# Side-chain changes at an antibody interface with an ArsR-type domain

A glutamine on one of the target's strands lay where the two antibody chains met, within reach of loops from both. The target was an HTH arsR-type domain-containing protein, and the binder was an antibody Fv. All structures and binding outcomes here were computed, not measured.

Target sequence: MEGNSCIRLYADQAQIMACKSKLKAAEKAFASLSAVLSLAGNEVRLKILYLLEEEKELCPCDLSDILGMTIPAISQHLKKLKDGGIVQTQKDGQTVFYSLVKELLPIVKPFFTHINSETFKTEVT

Starting design: VH: EVQLVESGGGLVQPGGSLRLSCAASGFTIRSYIMHWVRQAPGKGLEWVAATVPRFVLSTYADSVKGRFTISADTSKNTAYLQMNSLRAEDTAVYYCARGGADTPWLFAYWGQGTLVTVSS VL: DIQMTQSPSSLSASVGDRVTITCRASQSISSFLAWYQQKPGKAPKLLIYSASNLQSGVPSRFSGSRSGTDFTLTISSLQPEDFATYYCQQGYEGYTFGQGTKVEIK

Predicted complex (target, then binder):
């Protein structure tokens, strides 16, 4: 391999095979976590998820007012989250409310814990 | 047509194990939260466990944590409930249920149930 | 834990009667409440979701309402096929069912 060769004296075959085995055993978990991180790794969607955890449920109008974005822009992000299985909907009369799928909280809650920790450090100090 | 068919119930001694199956048809279980809900004879409904096959996540009622394991095999379109260290109070009809498409906290579809009897 | 207190535990009514079943949450659950019908030997069937929305295929004589933490299922004109046990269920935090209300037709 010209220009791209990796030179090493020895390959640790036991280490390499152990790592390959670990990755294969966790293959579905990597794919699933990657999907969640892709959806949550957008600043607007992360803010939406944070607000839904804090307030339990919000409608697109609420999110539009809070985030200072148009309802169509908010709805586009909500659709991505809903199609990704991270948020759910509930109708109350003619209003559609969004909330977090509770079973996914363990994956997303560490992000919120970090955000709240930085906020408290700034305000307290 | 959405269908859920439970199987694997039966008579078992205290401390024993059983594995329940929920064969799904008419939808892909990977896309839905799957639940187990039980009902002791003459009693009300009790939620037992949920699995999110898409993310390989599971949650449990406190009464079964450490003893029961919910799982899904998306290639077989089947959810499972492995029940270990069974007790008399686990005697119930066990229903498989699918969450709603938009509202997964709802038990939108139910199987017919399978009876588990734990007695000596 | 959110407790769901359902009342009455049983009732008897005649065909054509208006039947009202109540369910009270131990704390606010917003509109995260569903109603189910269960006939003897059968699985539960979803009737009402999000407190007041009728599930597809459910007769319009069934309705649900909310006042704060109090939820009501109403059958406006009881039919013979409505003999069943009715359960409420919250989905706000965890999943909790009420104890059930058995409706018997005279």
């Amino acid at each position: 391999m010209e220009g791209n060769s990796c030179i090493r004296l020895y390959a640790d075959q036991a280490q390499i095979m152990a790592c390959k085995s670990k990755l294969k055993a966790a293959e579905k978990a990597f794919a699933s976590l990657s999907a969640v991180l892709s959806l949550a790794g957008n600043e607007v969607r992360l803010k939406i998820l944070y607000l839904l955890e804090e307030e339990k449920e919000l409608c697109p109008c609420d999110l539009s007012d809070i985030l200072g974005m148009t309802i169509p822009a908010i709805s586009q992000h909500l659709k991505k989250l809903k199609d990704g299985g991270i948020v759910q909907t509930q109708k109350d009369g003619q209003t559609v409310f969004y909330s977090l799928v509770k079973e996914l909280l363990p994956i997303v809650k560490p992000f919120f814990t970090h955000i709240n920790s930085e906020t408290f450090k700034t305000e307290v100090t | 047509e959405v269908q859920l068919v439970e199987s694997g119930g039966g008579l078992v001694q205290p401390g024993g194990s059983l594995r329940l199956s929920c064969a799904a048809s008419g939808f892909t279980i990977r896309s839905y939260i799957m639940h187990w809900v039980r009902q002791a004879p003459g009693k009300g409904l009790e939620w037992v466990a949920a699995t999110v096959p898409r993310f390989v996540l599971s949650t449990y009622a406190d009464s079964v944590k450490g003893r029961f394991t919910i799982s899904a095999d998306t290639s077989k379109n089947t959810a499972y409930l492995q029940m270990n260290s069974l007790r008399a109070e686990d005697t119930a009809v066990y229903y498989c249920a699918r969450g709603g498409a938009d509202t997964p906290w709802l038990f939108a579809y139910w199987g017919q149930g399978t009876l588990v009897t734990v007695s000596s | 834990d959110i407790q769901m207190t359902q009342s009455p535990s049983s009732l008897s009514a005649s065909v054509g009667d208006r039947v009202t079943i109540t369910c009270r949450a131990s704390q606010s659950i917003s509109s995260f409440l569903a109603w189910y019908q269960q006939k003897p030997g059968k699985a539960p069937k979803l009737l009402i979701y999000s407190a007041s929305n009728l599930q597809s295929g459910v007769p319009s004589r069934f309705s649900g309402s909310r006042s704060g933490t109090d939820f009501t299922l109403t059958i406006s004109s009881l039919q013979p096929e409505d003999f069943a046990t009715y359960y409420c269920q919250q989905g706000y935090e965890g999943y909790t069912f009420g104890q059930g209300t058995k409706v018997e037709i005279k």

Residues are numbered sequentially along each chain, not by an antibody convention. Binder residues are marked heavy or light. Each round altered the running best, initially the starting design, and was compared with it.

## The heavy-chain loops and the aromatic light-chain contacts

In round 1, heavy A50K with heavy T103N likely lost on binding by a wide margin. Heavy A50 had only grazed target E103, and heavy T103 had grazed target T89 and Q90. The variant could not be placed reliably on the target. A long lysine may not have fitted the alanine's space, but the two changes were not separated.

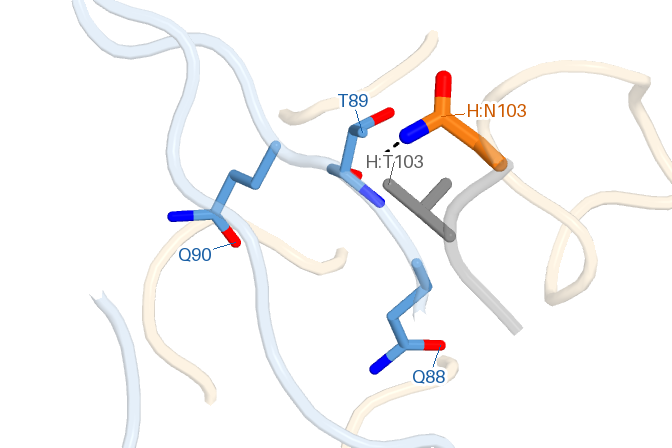
Heavy T103N beside target Q88, T89 and Q90, with the old side chain in gray, the new one in orange and target residues in blue. Each close-up shows one of several predicted models, with close polar atoms joined by dashes; a bond that most other predictions lack is treated as absent in the text.

The predicted consequence of heavy P104D with light Y95V, in round 2, was greatly weakened binding. Heavy P104 had rested on target Q88, while light Y95 lay against target K102 and hydrogen-bonded to target E103. No dependable complex emerged. Valine lacks tyrosine's reach and hydroxyl, and losing proline can loosen a loop, so either change could have been responsible.

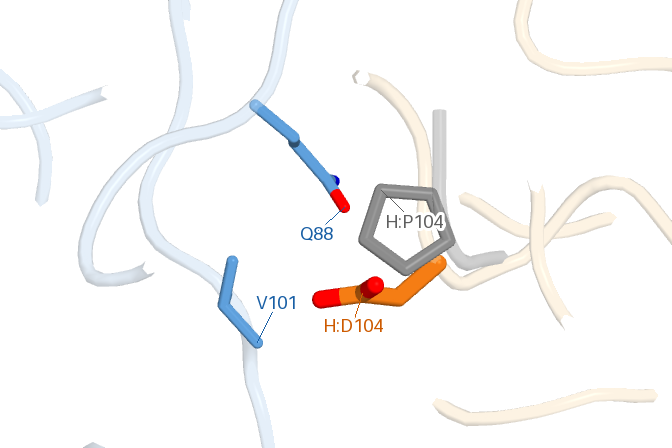
Heavy P104D, laid onto the earlier design's pose, with target Q88 and V101.

In the light F32V variant of round 3, modelled recognition of the target was poorer. The phenylalanine had lain against target Q90, and with valine the binding geometry was uncertain. The smaller side chain probably could not cover the same surface.

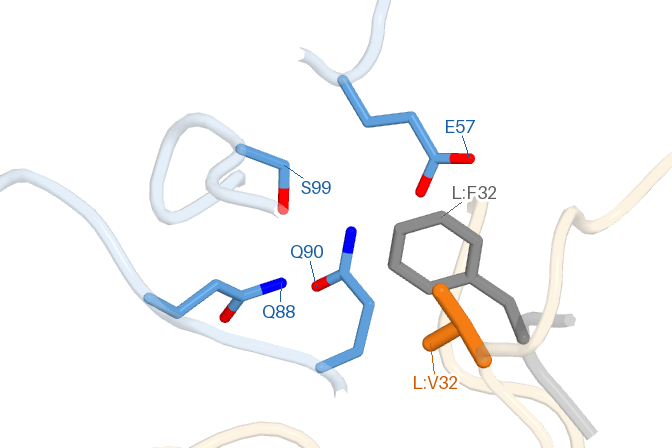
Light F32V with target E57, Q88, Q90 and S99.

When light Y92N was made in round 4, predicted binding went down sharply. The tyrosine had packed against target K56, and the variant had no convincing placement. An aromatic ring can cradle a lysine's long side chain, which a small amide presumably could not do. The starting design remained the running best.

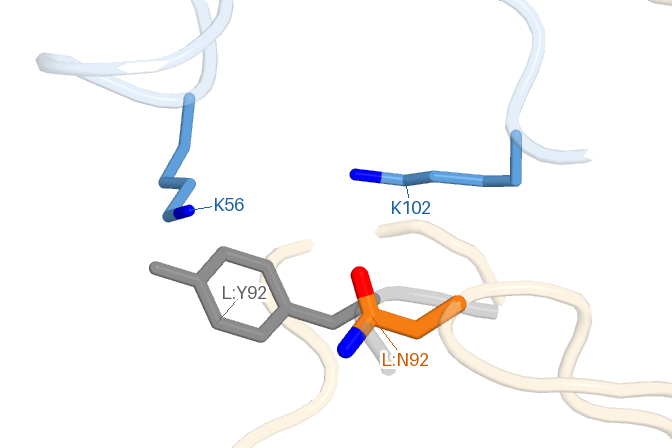
Light Y92N with target K56 and K102.

## Light CDR-L1 and CDR-L3

In round 5, light S31R greatly strengthened the predicted interaction. The serine had scarcely reached target Q90 and D92. Arginine formed a salt bridge with target E57 and packed against target D92 and F97, suggesting that its length and positive charge suited this acidic patch. Light S50 also gained a hydrogen bond to target Q90, while heavy D102 lost one from its backbone to target T89. The variant became the running best.

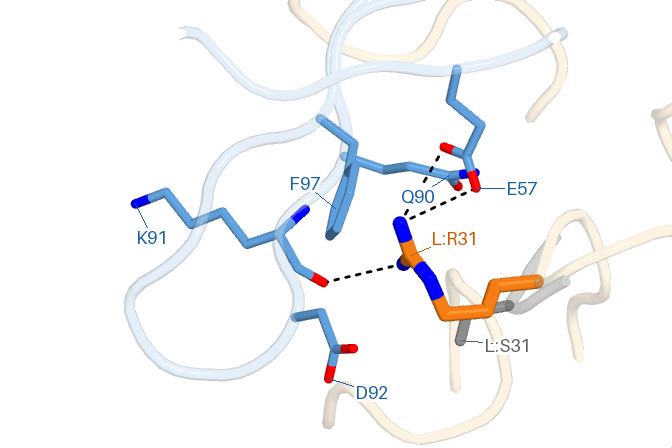
Light S31R with target E57, Q90, K91, D92 and F97.

As for light E93V, in round 6, the binder was expected to bind about as well as before. Glutamate and valine both merely brushed target K102, so the negative charge apparently contributed little. The change was not kept.

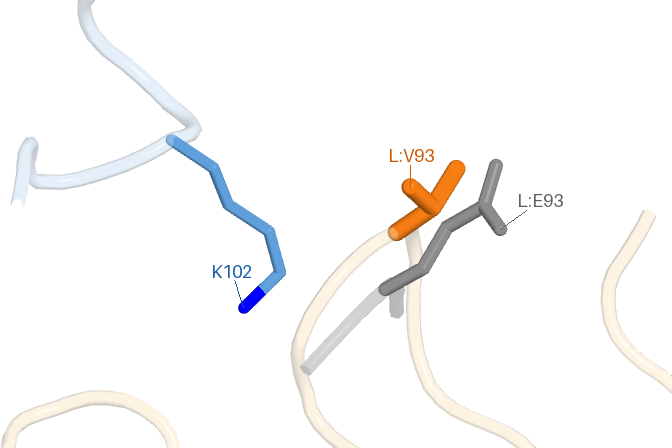
Light E93V with target K102.

Against the running best, light R31P in round 7 likely lost heavily on binding. It removed the side chain that had paired with target E57 and lain on target D92 and F97, and the resulting complex was too uncertain to interpret. Proline offers neither charge nor reach, and may also have distorted the loop. Arginine stayed.

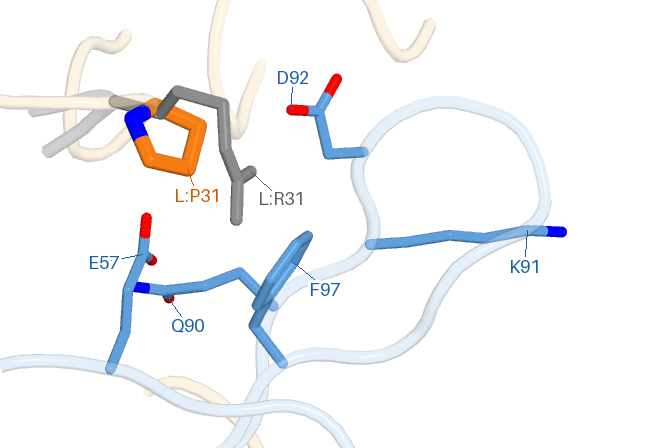
Light R31P with target E57, Q90, K91, D92 and F97.

## The helical face and the neighbouring strands

Round 8 combined heavy F55Y and heavy P104K, and the computed consequence was stronger binding. Heavy Y55 kept the phenylalanine's backbone hydrogen bond to target S32 and its packing on target S32, V36 and L104. It also reached target G84 and I86 and hydrogen-bonded to the G84 backbone, as suits a ring tipped with a hydroxyl. Heavy K104 still packed on target Q88, and added contact with target V101 and a backbone hydrogen bond to Q88. Unlike proline, lysine has a backbone NH to donate.

Elsewhere, heavy T103 gained hydrogen bonds to the target T89 backbone, and heavy I33 met target E103. Heavy R54 and light S30 lost their hydrogen bonds to target G84 and E57, respectively, and heavy D102 stopped packing on target K82. Neither change could be credited alone, and both were carried forward in the new running best.

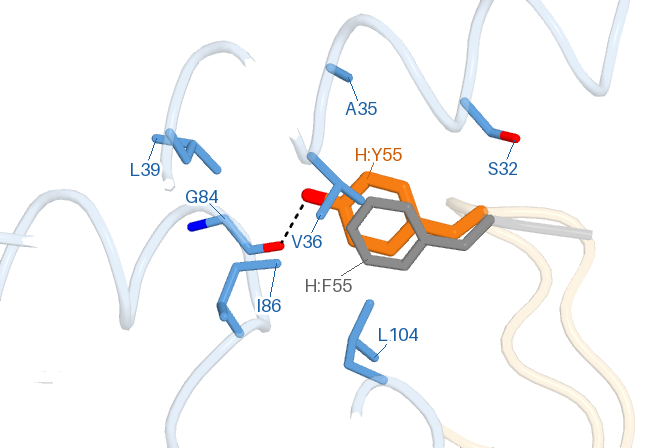
Heavy F55Y with target S32, A35, V36, L39, G84, I86 and L104.

In round 9, the light F32T variant was predicted to recognise the target less well. The ring, which by then lay on target E57 and S99, gave way to a threonine hydrogen-bonded to target Q90. Light R31 gained a salt bridge with target D92, but heavy T103 lost its backbone pairing with target T89, among other shifts. As with valine, the result suggested a need for bulk here, and phenylalanine stayed.

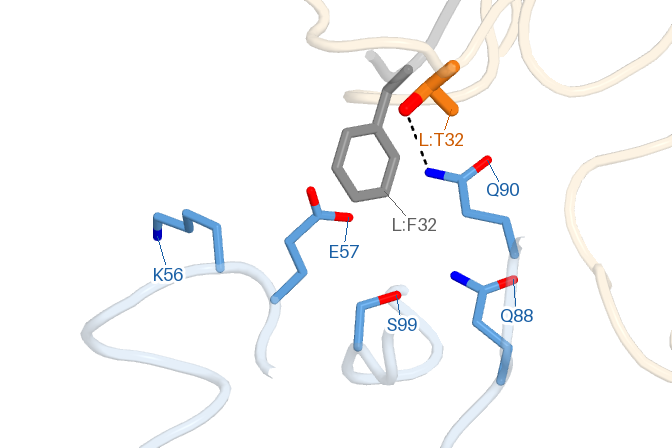
Light F32T with target K56, E57, Q88, Q90 and S99.

## The heavy-chain rim

With heavy L57V in round 10, modelled binding stayed put. Leucine had packed on target L104 and I107, whereas the shorter valine reached only L104. The I107 contact therefore seemed dispensable, but the change was not adopted.

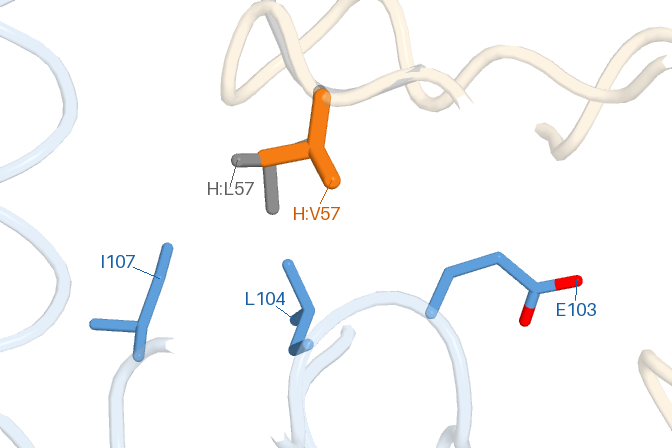
Heavy L57V with target E103, L104 and I107.

Heavy V56L, in round 11, left the predicted interaction essentially alone. Leucine packed against target K28, which valine had only skimmed. Extra contact with a flexible lysine at the edge of the site was apparently worth little, and valine was retained.

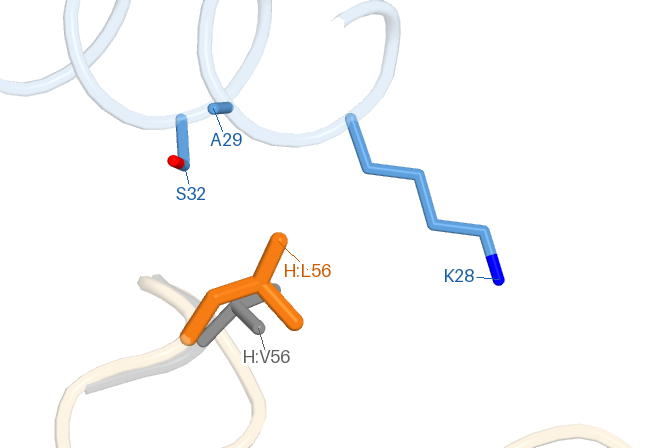
Heavy V56L with target K28, A29 and S32.

As for heavy V56L together with heavy G99S, in round 12, computed binding ended up about the same. The leucine again met target K28, and neither glycine nor serine at heavy 99 held a steady target contact. Heavy D102 regained packing on target K82, while heavy T103 lost its backbone pairing with target T89 and its packing on target Q90. Neither change was kept.

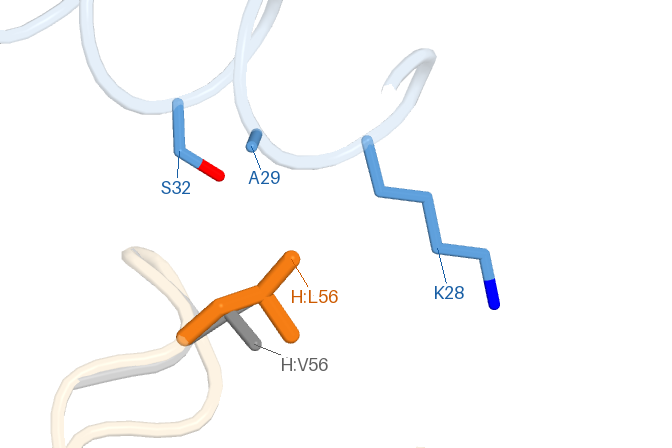
Heavy V56L with target K28, A29 and S32.

Against the running best, heavy R30N in round 13 likely tied on binding. Neither side chain engaged the target consistently, which fitted the result. Heavy R54 recovered its hydrogen bond to the target G84 backbone without evident benefit, and the running best stood.

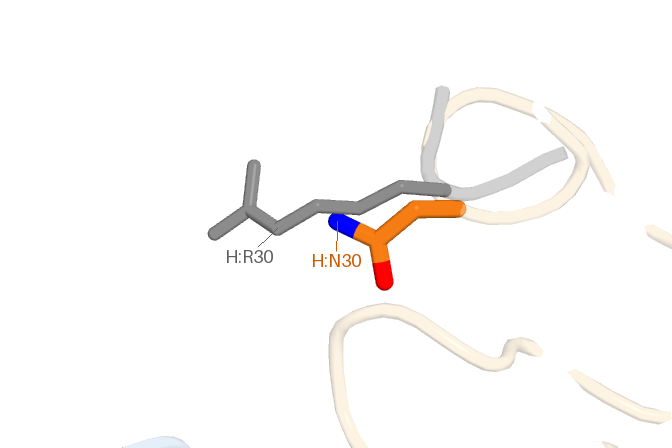
Heavy R30N, with no target residue close enough to be drawn.

## The light chain at the acidic patch

Light F32V with light S50R, in round 14, greatly weakened predicted binding. Valine held no lasting contact where the ring had covered target E57 and S99. Light R50 replaced the serine's hydrogen bond to target Q90 with salt bridges to target E57 and D92, while still packing on Q90. Light R31 gained a salt bridge with target D92 but lost its packing on target Q90 and D92 and its hydrogen bond to the target K91 backbone.

The two arginines may have competed for one patch. However, light F32V alone had already been unfavorable in an earlier design, so the share due to light S50R was unclear. Both changes were dropped.

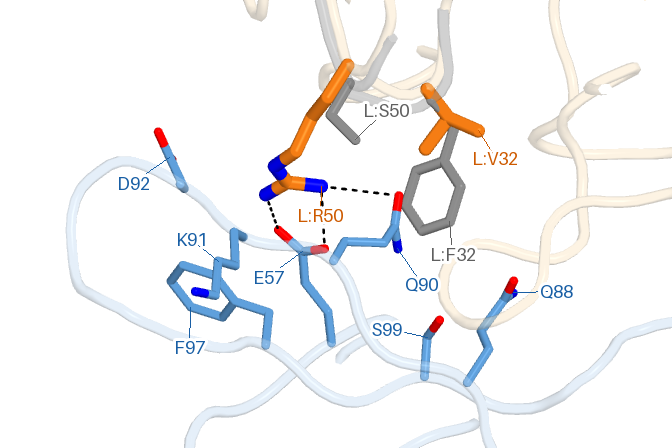
Light S50R and light F32V with target E57, Q88, Q90, K91, D92, F97 and S99.

In the light R31Y variant of round 15, predicted recognition was poorer. Tyrosine still packed on target D92 but gave up the salt bridge to target E57, the packing on target Q90 and the hydrogen bond to the target K91 backbone. Light S30 regained a hydrogen bond to target E57, and light Y95 lost one to target K102. Bulk without positive charge appeared insufficient, and arginine was retained.

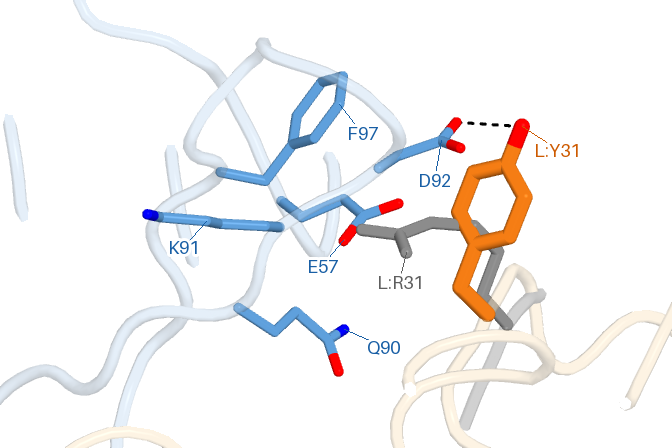
Light R31Y with target E57, Q90, K91, D92 and F97.

## The resulting interface

The best design overall came from round 8 and carried light S31R, heavy F55Y and heavy P104K. Its interface was modelled with confidence, and its predicted binding was far better than that of the starting design.

Final design: VH: EVQLVESGGGLVQPGGSLRLSCAASGFTIRSYIMHWVRQAPGKGLEWVAATVPRYVLSTYADSVKGRFTISADTSKNTAYLQMNSLRAEDTAVYYCARGGADTKWLFAYWGQGTLVTVSS VL: DIQMTQSPSSLSASVGDRVTITCRASQSISRFLAWYQQKPGKAPKLLIYSASNLQSGVPSRFSGSRSGTDFTLTISSLQPEDFATYYCQQGYEGYTFGQGTKVEIK

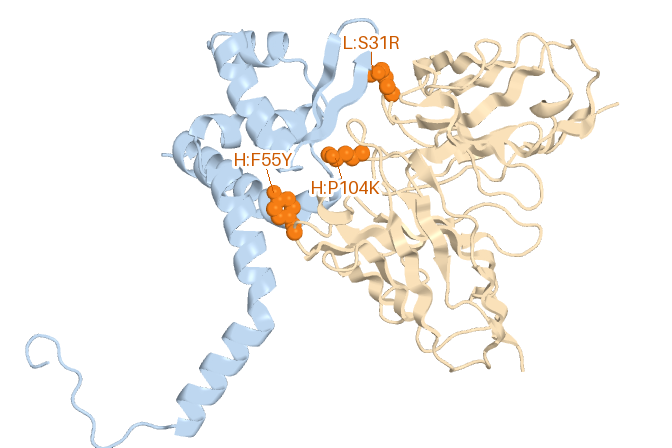
The whole final complex, with the target in pale blue, the binder in pale orange and side chains that differ from the start as orange spheres.

The predictions favored a long, positively charged side chain at light 31, facing target E57 and D92, where arginine outperformed serine, proline and tyrosine. They also favored aromatic rings at light 32, against target E57 and S99, and at light 92, against target K56. Light Y95 engaged target K102 and E103, although its role was never isolated.

On the heavy chain, the favored combination placed tyrosine at 55, against the hydrophobic surface of target V36, I86 and L104, and lysine at 104, beside target Q88. Heavy residues 102 to 105 hydrogen-bonded along target Q88 to Q90, largely through backbone, with heavy D102 paired to target K82. The changes tried at heavy 30, 56, 57 and 99 and light 93 made little difference.

The predictions argued against shrinking the light-chain aromatics or removing the charge at light 31. They also disfavored heavy A50K with T103N, heavy P104D with light Y95V, and a second arginine at light 50 when the ring at light 32 was removed.